# Designing a minibinder against a Streptomyces UPF0145 protein

The target is the UPF0145 protein SAMN05444716_10488 from Streptomyces.

Target sequence: MDIEDFGGGPSAEAEVLVVTTDDVPGRRVARVVGEVFGLTVRSRNLGSQIGSGIKSMFGGELRGLSKTLAETRAQAVERLIEQARARGANAVLAMRYEVSTADFGTEVCAYGTAVVLVDADS

Starting binder: GEEERKKEVANEIMQIAADLDLAPDPKAVDKLADKALKIIEEEKELIKDLAPELILSLERLKGFVQRSAGIAPEKKERMLQAIQALIDALKQ

The two are predicted to dock like this:
């Protein structure tokens, strides 16, 4: 007798599907978790070291302060996914970006509805 | 010059606010908020022309935090308090 058959895999890392549509073909919403977001702020001056003071609070390197020009949207989505995963969601529907430009920099917010999707035939 | 520095200081304040959700616990939220408040206090005259833009950005962030499902309740409450304190400081 073997009671360790739990689906055969180390699938501990659940990927969170992010779409801009209200649904995903072949899947249905089993539970709505709620709104999630990810906000990234980008300085217009790439050479600025403004965040060095925050580094001392966290013992050296501060992930949220280090960015490249190419990754602002990706960072916002990554933060959104982290929120969704923390609440046990496996998807974010109707994801949108909100971009706001100010004299001090550009804000990019990704937001959407975190849900648990299941196969529609279940 | 001075114009560039005011924008960099304002950006730092907003970056600290945006990074509140990366804080590992409510005490770390408090430390980030205190740092931002000190910057606002020390640089108030320099950044006063940008305070309306900062307040609008902070109000938007507060709204996202209020609606967020992904932030632990105690941390969320500290984040909301921190953001409001920054807004209040900029209004003075």
């Amino acid at each position: 007798m073997d009671i360790e058959d739990f689906g055969g895999g180390p699938s501990a890392e659940a990927e969170v599907l992010v779409v801009t549509t209200d649904d995903v073909p072949g899947r249905r919403v089993a539970r709505v978790v709620g709104e999630v977001f990810g906000l990234t702020v980008r300085s217009r001056n790439l050479g600025s070291q403004i965040g060095s003071g925050i580094k001392s609070m966290f013992g050296g390197e501060l992930r949220g302060l280090s960015k490249t020009l190419a990754e602002t949207r990706a960072q916002a989505v990554e933060r959104l996914i982290e929120q969704a995963r923390a609440r046990g969601a496996n998807a974010v529907l109707a994801m949108r970006y909100e971009v706001s430009t100010a004299d001090f920099g550009t804000e990019v917010c990704a937001y959407g509805t975190a849900v648990v999707l299941v196969d529609a035939d279940s | 010059g001075e114009e560039e520095r005011k924008k960099e200081v304002a950006n730092e304040i907003m970056q600290i606010a945006a990074d509140l959700d990366l804080a590992p616990d409510p005490k770390a939220v408090d430390k980030l908020a205190d740092k931002a408040l000190k910057i606002i206090e020390e640089e108030k005259e320099l950044i006063k022309d940008l305070a309306p833009e900062l307040i609008l950005s902070l109000e938007r962030l507060k709204g996202f935090v209020q609606r967020s499902a992904g932030i632990a309740p105690e941390k969320k409450e500290r984040m909301l308090q921190a953001i409001q304190a920054l807004i209040d400081a900029l209004k003075q």

Nothing here is measured: the structures are predicted, and each outcome comes from comparing computed assessments of the interface.

## Helix 2 and the loop that follows it

Step 1. The binder's L32, in helix 2, has no lasting contact with the target. What does L32->M do?

Result: The variant comes out ahead in the prediction and becomes the running best. M32 makes no lasting contact either, so the contacts leave the gain unexplained.

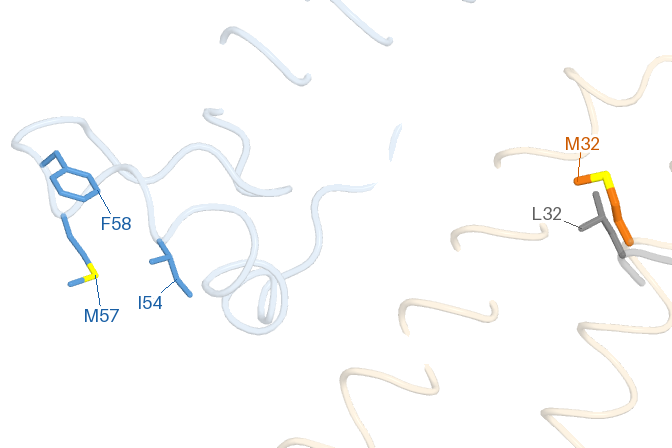
L32->M near the target's I54, M57 and F58, with the old side chain gray, the new one orange and target residues blue. Throughout, dashed lines are the polar contacts of just the one model drawn; the text follows the consensus of the predictions, so the two can differ.

Step 2. In binder helix 1, N11 rests against the target's S43 and F104 and hydrogen-bonds to the F104 backbone, while Q15 bonds to the backbone of V41. The binder's loop residue G70 grazes the target around E35 and R87. How do N11->S, Q15->L and G70->I fare together?

Result: They fall far behind in the prediction and are dropped. No reliable binding arrangement emerges. Lost hydrogen bonds or crowding where glycine sat could be responsible, but the swaps cannot be separated.

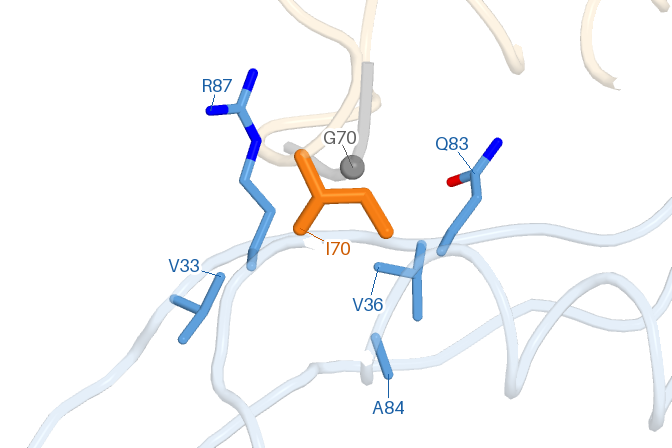
G70->I, laid onto the earlier design's pose, with the target's V33, V36, Q83, A84 and R87.

Step 3. Binder S57, in helix 2, hydrogen-bonds to the target's E107. In the loop, S68 and I71 lie against target F37, and S68 also bonds to Q83. What comes of S57->R, S68->G and I71->L?

Result: This design is predicted to bind far better and becomes the running best. R57 stretches along the target's S100, T101, A102 and F104, hydrogen-bonds to the backbone of T101 and G105, and forms a salt bridge with E107. G68 gives up the serine's contacts, while L71 touches F37 and Q83. Arginine's reach and charge are the likeliest explanation, though the swap is not tested alone.

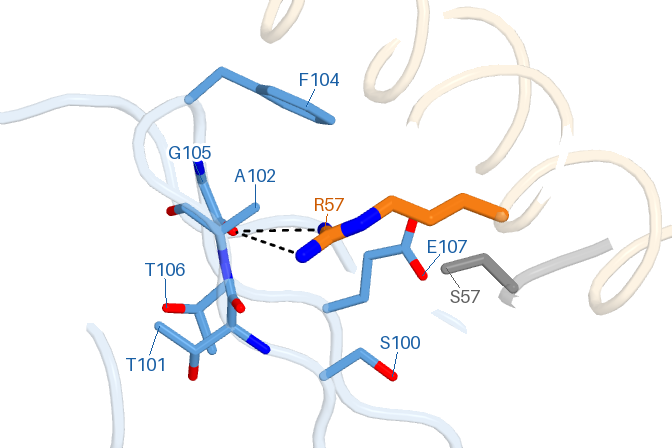
S57->R with the target's S100 to A102 and F104 to E107.

## Around the target's F104 and F37

Step 4. Binder N11 now bonds to the backbone of the target's R42 and F104, and its neighbor E12 has no regular partner. F64, in helix 2, sits against target F37, C109 and Y111. What happens with N11->L, E12->K and F64->R?

Result: The prediction is about level, and the running best stays. L11 trades hydrogen bonds for contact with the target's V41, R42 and S43, and K12 finds no partner. R64 loses Y111 but keeps F37 and C109, adding salt bridges to E35 and E98. Gains and losses may cancel.

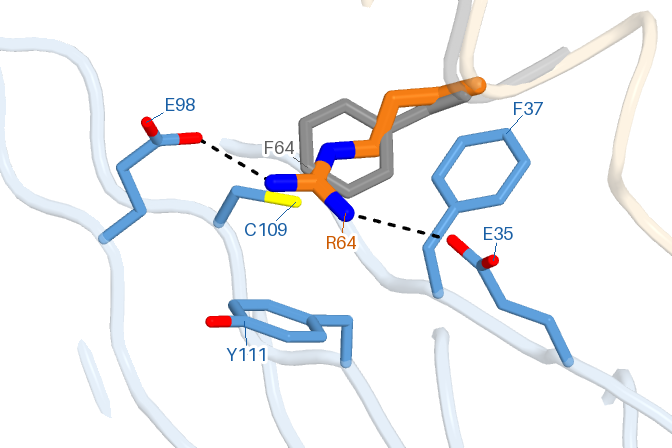
F64->R with the target's E35, F37, E98, C109 and Y111.

Step 5. Binder A10, in helix 1, and L54, in helix 2, both touch the target's F104, whose backbone bonds to N11. What is the effect of A10->I, N11->I and L54->F?

Result: By the score, the variant is far inferior, and it is set aside. I10 and I11 touch F104, but the hydrogen bonds from position 11 are gone, F54 hardly reaches the ring, and binder L50 loses contact with it. Since leucine at 11 was tolerated in step 4, crowding around F104 seems a better explanation than the missing bonds alone.

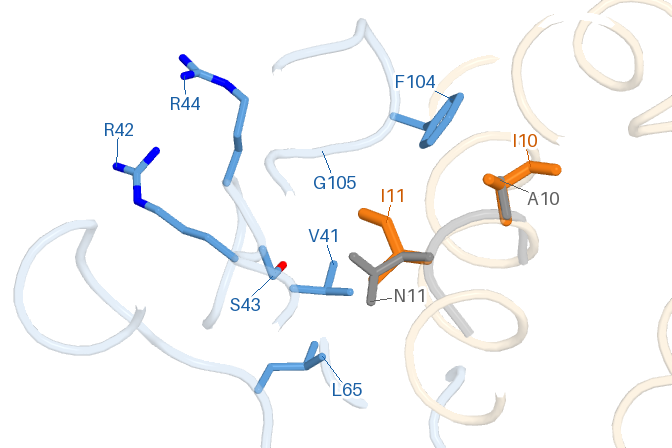
N11->I and A10->I with the target's V41 to R44, L65, F104 and G105.

Step 6. Binder R57 pairs with the target's E107, F64 covers the patch at F37, and loop residue A72 brushes R87. Where do R57->E, F64->L and A72->S leave the design?

Result: It is predicted to bind far worse, with no dependable placement on the target, and is not kept. A glutamate at 57 would face the like charge of E107, making it the main suspect.

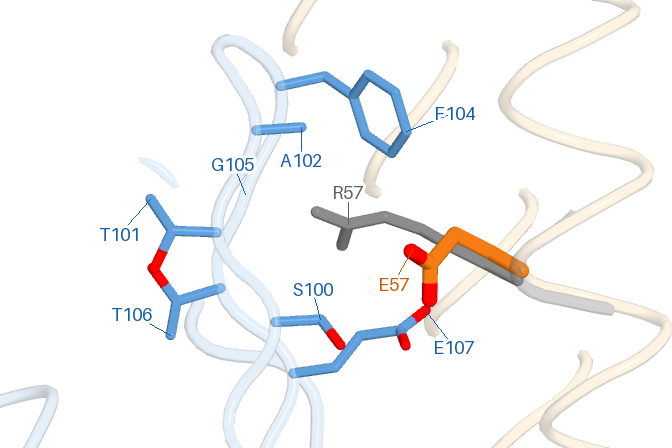
R57->E, laid onto the earlier design's pose, with the target's S100 to A102 and F104 to E107.

Step 7. What does F64->L do alone, given that this binder ring touches the target's F37, C109 and Y111?

Result: Predicted binding is essentially unchanged, so the running best stands. L64 keeps F37 and C109 but loses Y111. An aromatic ring appears unnecessary here, which points to the other swaps as the trouble in step 6.

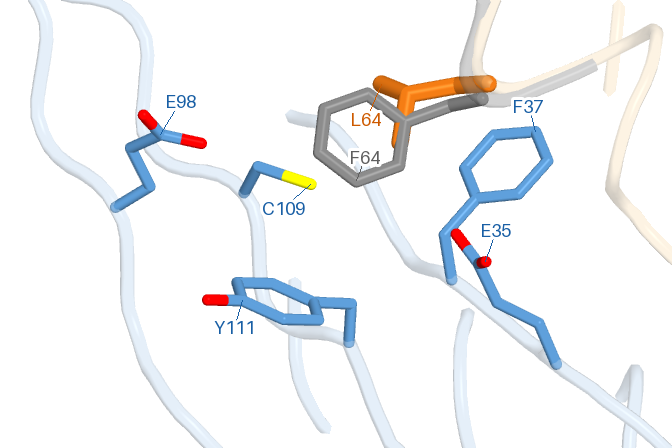
F64->L with the target's E35, F37, E98, C109 and Y111.

Step 8. Along binder helix 1, E4 skims the target's R44, V9 has no consistent contact, and Q15 lies against V41 and bonds to its backbone. How does the design respond to E4->L, V9->F and Q15->D?

Result: It comes out roughly even in the prediction, and the swaps are not adopted. L4 reaches the target's L46 and F9 reaches I50, but the shorter D15 scarcely meets V41, and binder N11 loses R42 and R44. New hydrophobic contacts may simply offset those lost.

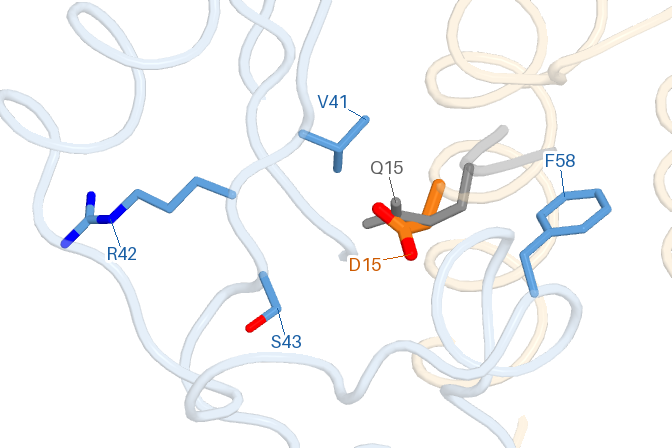
Q15->D with the target's V41, R42, S43 and F58.

## Along the target's strands and out to R87

Step 9. Binder R60, in helix 2, hydrogen-bonds to the target's S100. In the loop, G68 makes only glancing contact with E35, and L71 touches F37 and Q83. What follows from R60->K, G68->S and L71->I?

Result: The variant is superior by the score and becomes the running best. K60 keeps the S100 bond and adds a salt bridge to E98. S68 regains F37 and its bond to Q83, and I71 stays against F37. Either the lysine or the restored loop could account for the gain. With the loop back to its starting sequence, R57 looks all the more like the source of the gain in step 3.

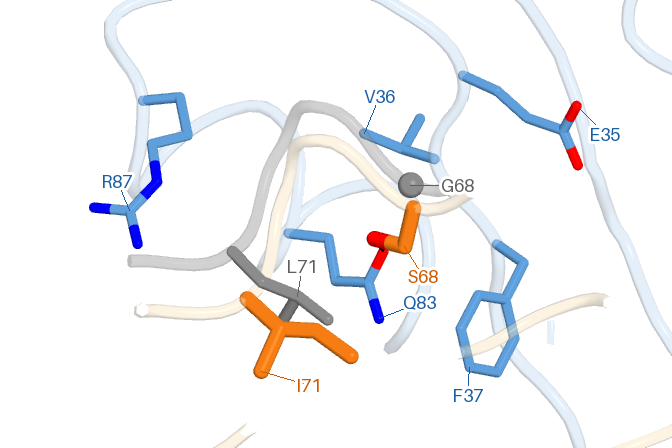
L71->I and G68->S with the target's E35, V36, F37, Q83 and R87.

Step 10. Binder A10 touches the target's F104, L22 at the end of helix 1 rests on R79, and F64 meets F37, E98, C109 and Y111. What do A10->V, L22->Q and F64->R bring?

Result: The prediction hardly moves, and the running best is retained. V10 still touches F104, Q22 adds a hydrogen bond to the target's E82, and R64 forms salt bridges with E35 and E98. Meanwhile, binder A18, L54 and K60 each lose an interaction. The new polar pairs may gain little after paying to shed water.

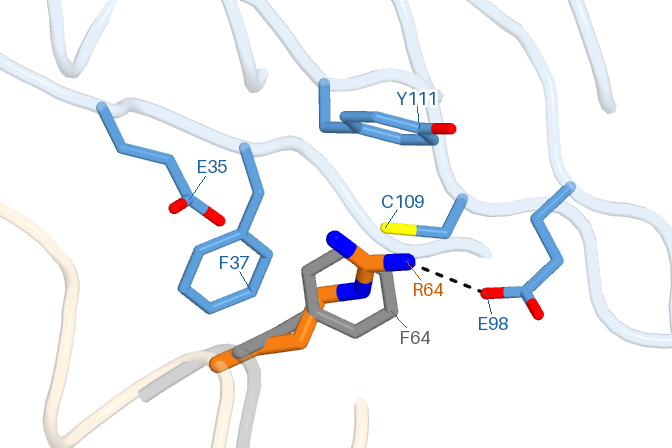
F64->R with the target's E35, F37, E98, C109 and Y111.

Step 11. Binder R57 spans the target from S100 to E107, S68 touches F37 and bonds to Q83, and A72 lies at the edge of R87. How do R57->S, S68->A and A72->D turn out?

Result: The design lands far behind in the prediction and is discarded. No convincing complex forms. Losing the arginine probably hurts, but the starting binder docked with serine there, so the loop swaps may contribute too.

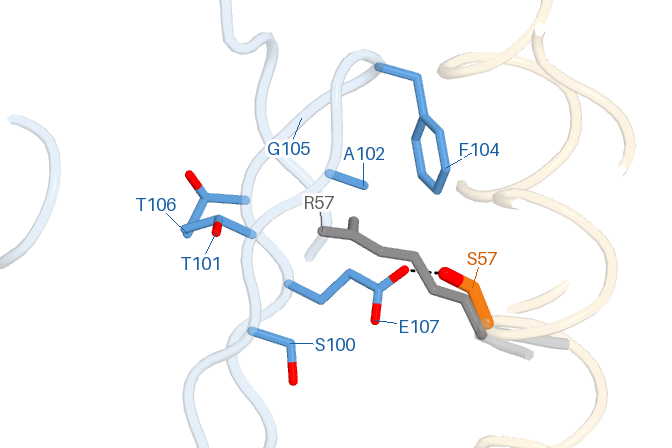
R57->S with the target's S100 to A102 and F104 to E107.

Step 12. Binder P73, in helix 3, only just reaches the target's R87. What does P73->A change?

Result: The two designs are about equal by the score, and proline stays. A73 has no persistent contact, suggesting that this position contributes little to the interface.

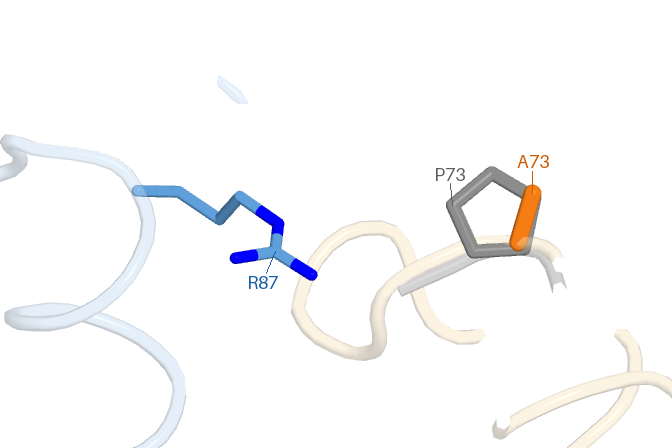
P73->A with the target's R87.

## Helix 1 and the loop beside the target's E35

Step 13. Binder A10 sits against the target's F104. What is the effect of A10->V by itself?

Result: The variant is predicted to bind about as well and is not carried forward. V10 touches F104, but binder M14 and L54 no longer do. The extra bulk seems to displace existing contacts.

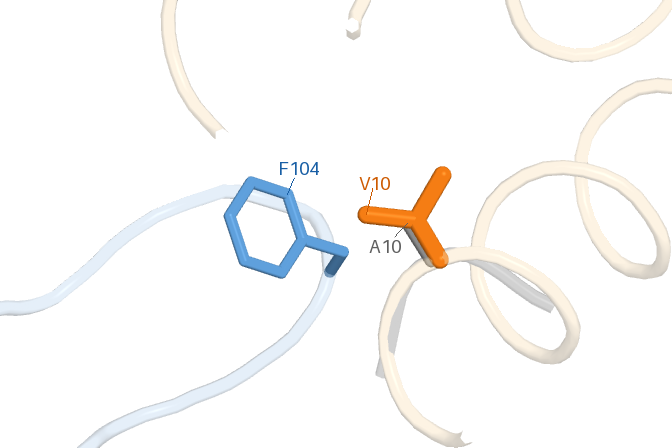
A10->V with the target's F104.

Step 14. In binder helix 1, E12 has no regular partner and D21 hydrogen-bonds to the target's Q83. Loop residue I71 lies on F37, and its backbone bonds to R87. What do E12->L, D21->Y and I71->A do?

Result: Predicted binding is worse, so the running best holds. L12 gains the target's L46, F58 and L62, while Y21 trades Q83 for F37, G38, R79 and a bond to the L39 backbone. A71 loses F37 and the R87 bond, and binder A18 loses its bond to R79. These losses may outweigh the added surface.

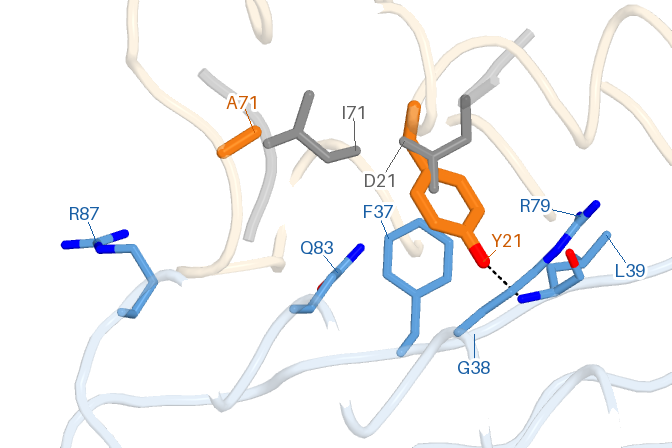
D21->Y and I71->A with the target's F37, G38, L39, R79, Q83 and R87.

Step 15. Binder E8, in helix 1, passes close to the target's R44. R67, ending helix 2, forms a salt bridge with E35, and S68 meets F37 and Q83. How do E8->R, R67->K and S68->A perform?

Result: They prove far inferior by the score and are left behind. The binder has no trustworthy placement. R8 might repel R44, and K67 might pair less well with E35. A68 cannot bond to Q83, although the glycine in step 3 shows that this bond is dispensable.

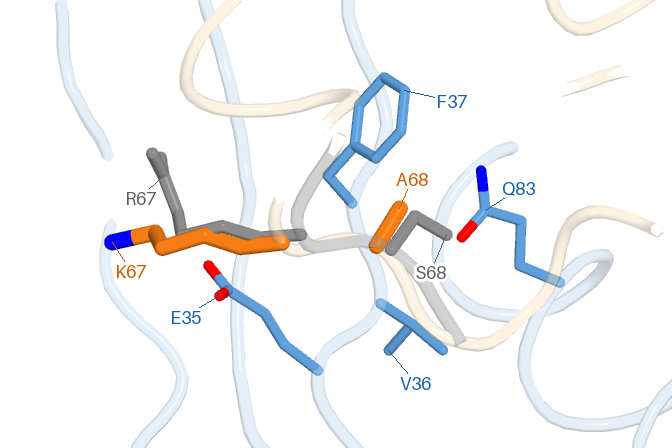
S68->A and R67->K with the target's E35, V36, F37 and Q83.

Step 16. In binder helix 1, Q15 touches the target's V41, and A18 touches L39 and bonds through its backbone to R79. Loop residue A69 nestles against V33 and G34, pairing backbone to backbone with E35. What about Q15->E, A18->L and A69->N?

Result: This variant is predicted to bind far worse and is not kept. E15 still meets V41, L18 spreads over L39, T40 and V41 but loses the R79 bond, and N69 adds bonds to E35 and R87. Binder N11 loses R42 and R44, and R57 no longer lies against E107. Larger side chains may shift the binder, though the contacts do not clearly explain so large a drop.

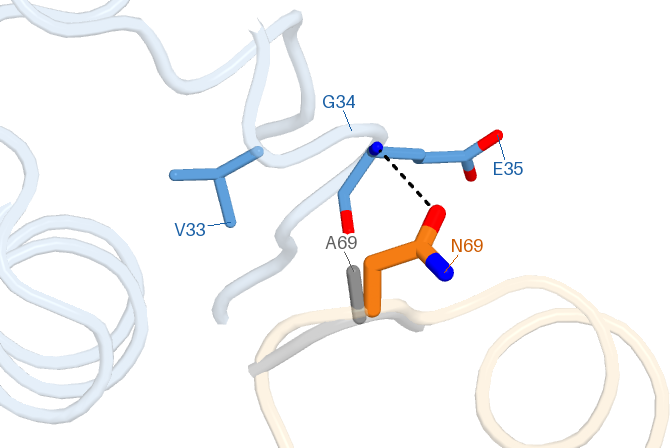
A69->N with the target's V33, G34 and E35.

## What the target wants

The overall best is the design from step 9, which carries L32->M, S57->R and R60->K. It comes out far ahead of the start in the prediction, with a confidently modelled interface.

Final binder: GEEERKKEVANEIMQIAADLDLAPDPKAVDKMADKALKIIEEEKELIKDLAPELILRLEKLKGFVQRSAGIAPEKKERMLQAIQALIDALKQ

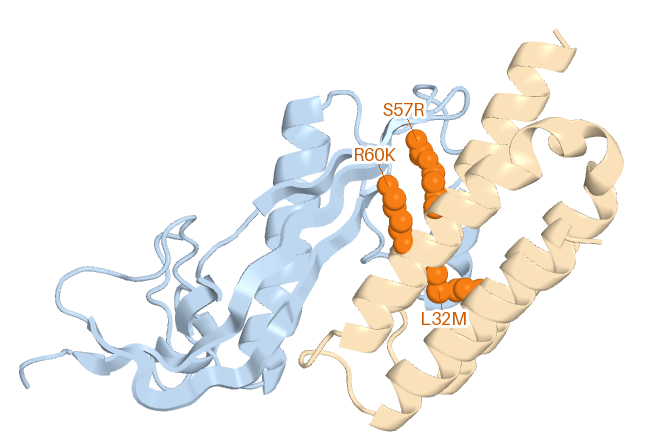
The final complex, with the target pale blue, the binder pale orange and side chains that differ from the start as orange spheres.

The predictions favor positive side chains facing the target's acidic strand residues: above all binder R57 reaching E107 and the nearby backbone, along with K60 at E98 and R67 at E35. Methionine is favored at binder position 32 and touches the target's F58 in the final model.

The target's F104 is held by binder A10, M14, L50 and L54, with N11 bonding to its backbone. Target F37 is covered by the hydrophobic L61, F64, V65 and I71, with the small, polar S68 alongside. Position 64 is flexible, accepting leucine and, in combination with other swaps, arginine.

The predictions argue against replacing R57 with an acidic or short residue, piling bulk around the target's F104, enlarging binder A18 and A69, or trimming I71. Each warning rests on combined swaps, so it is a caution rather than a rule for any single position.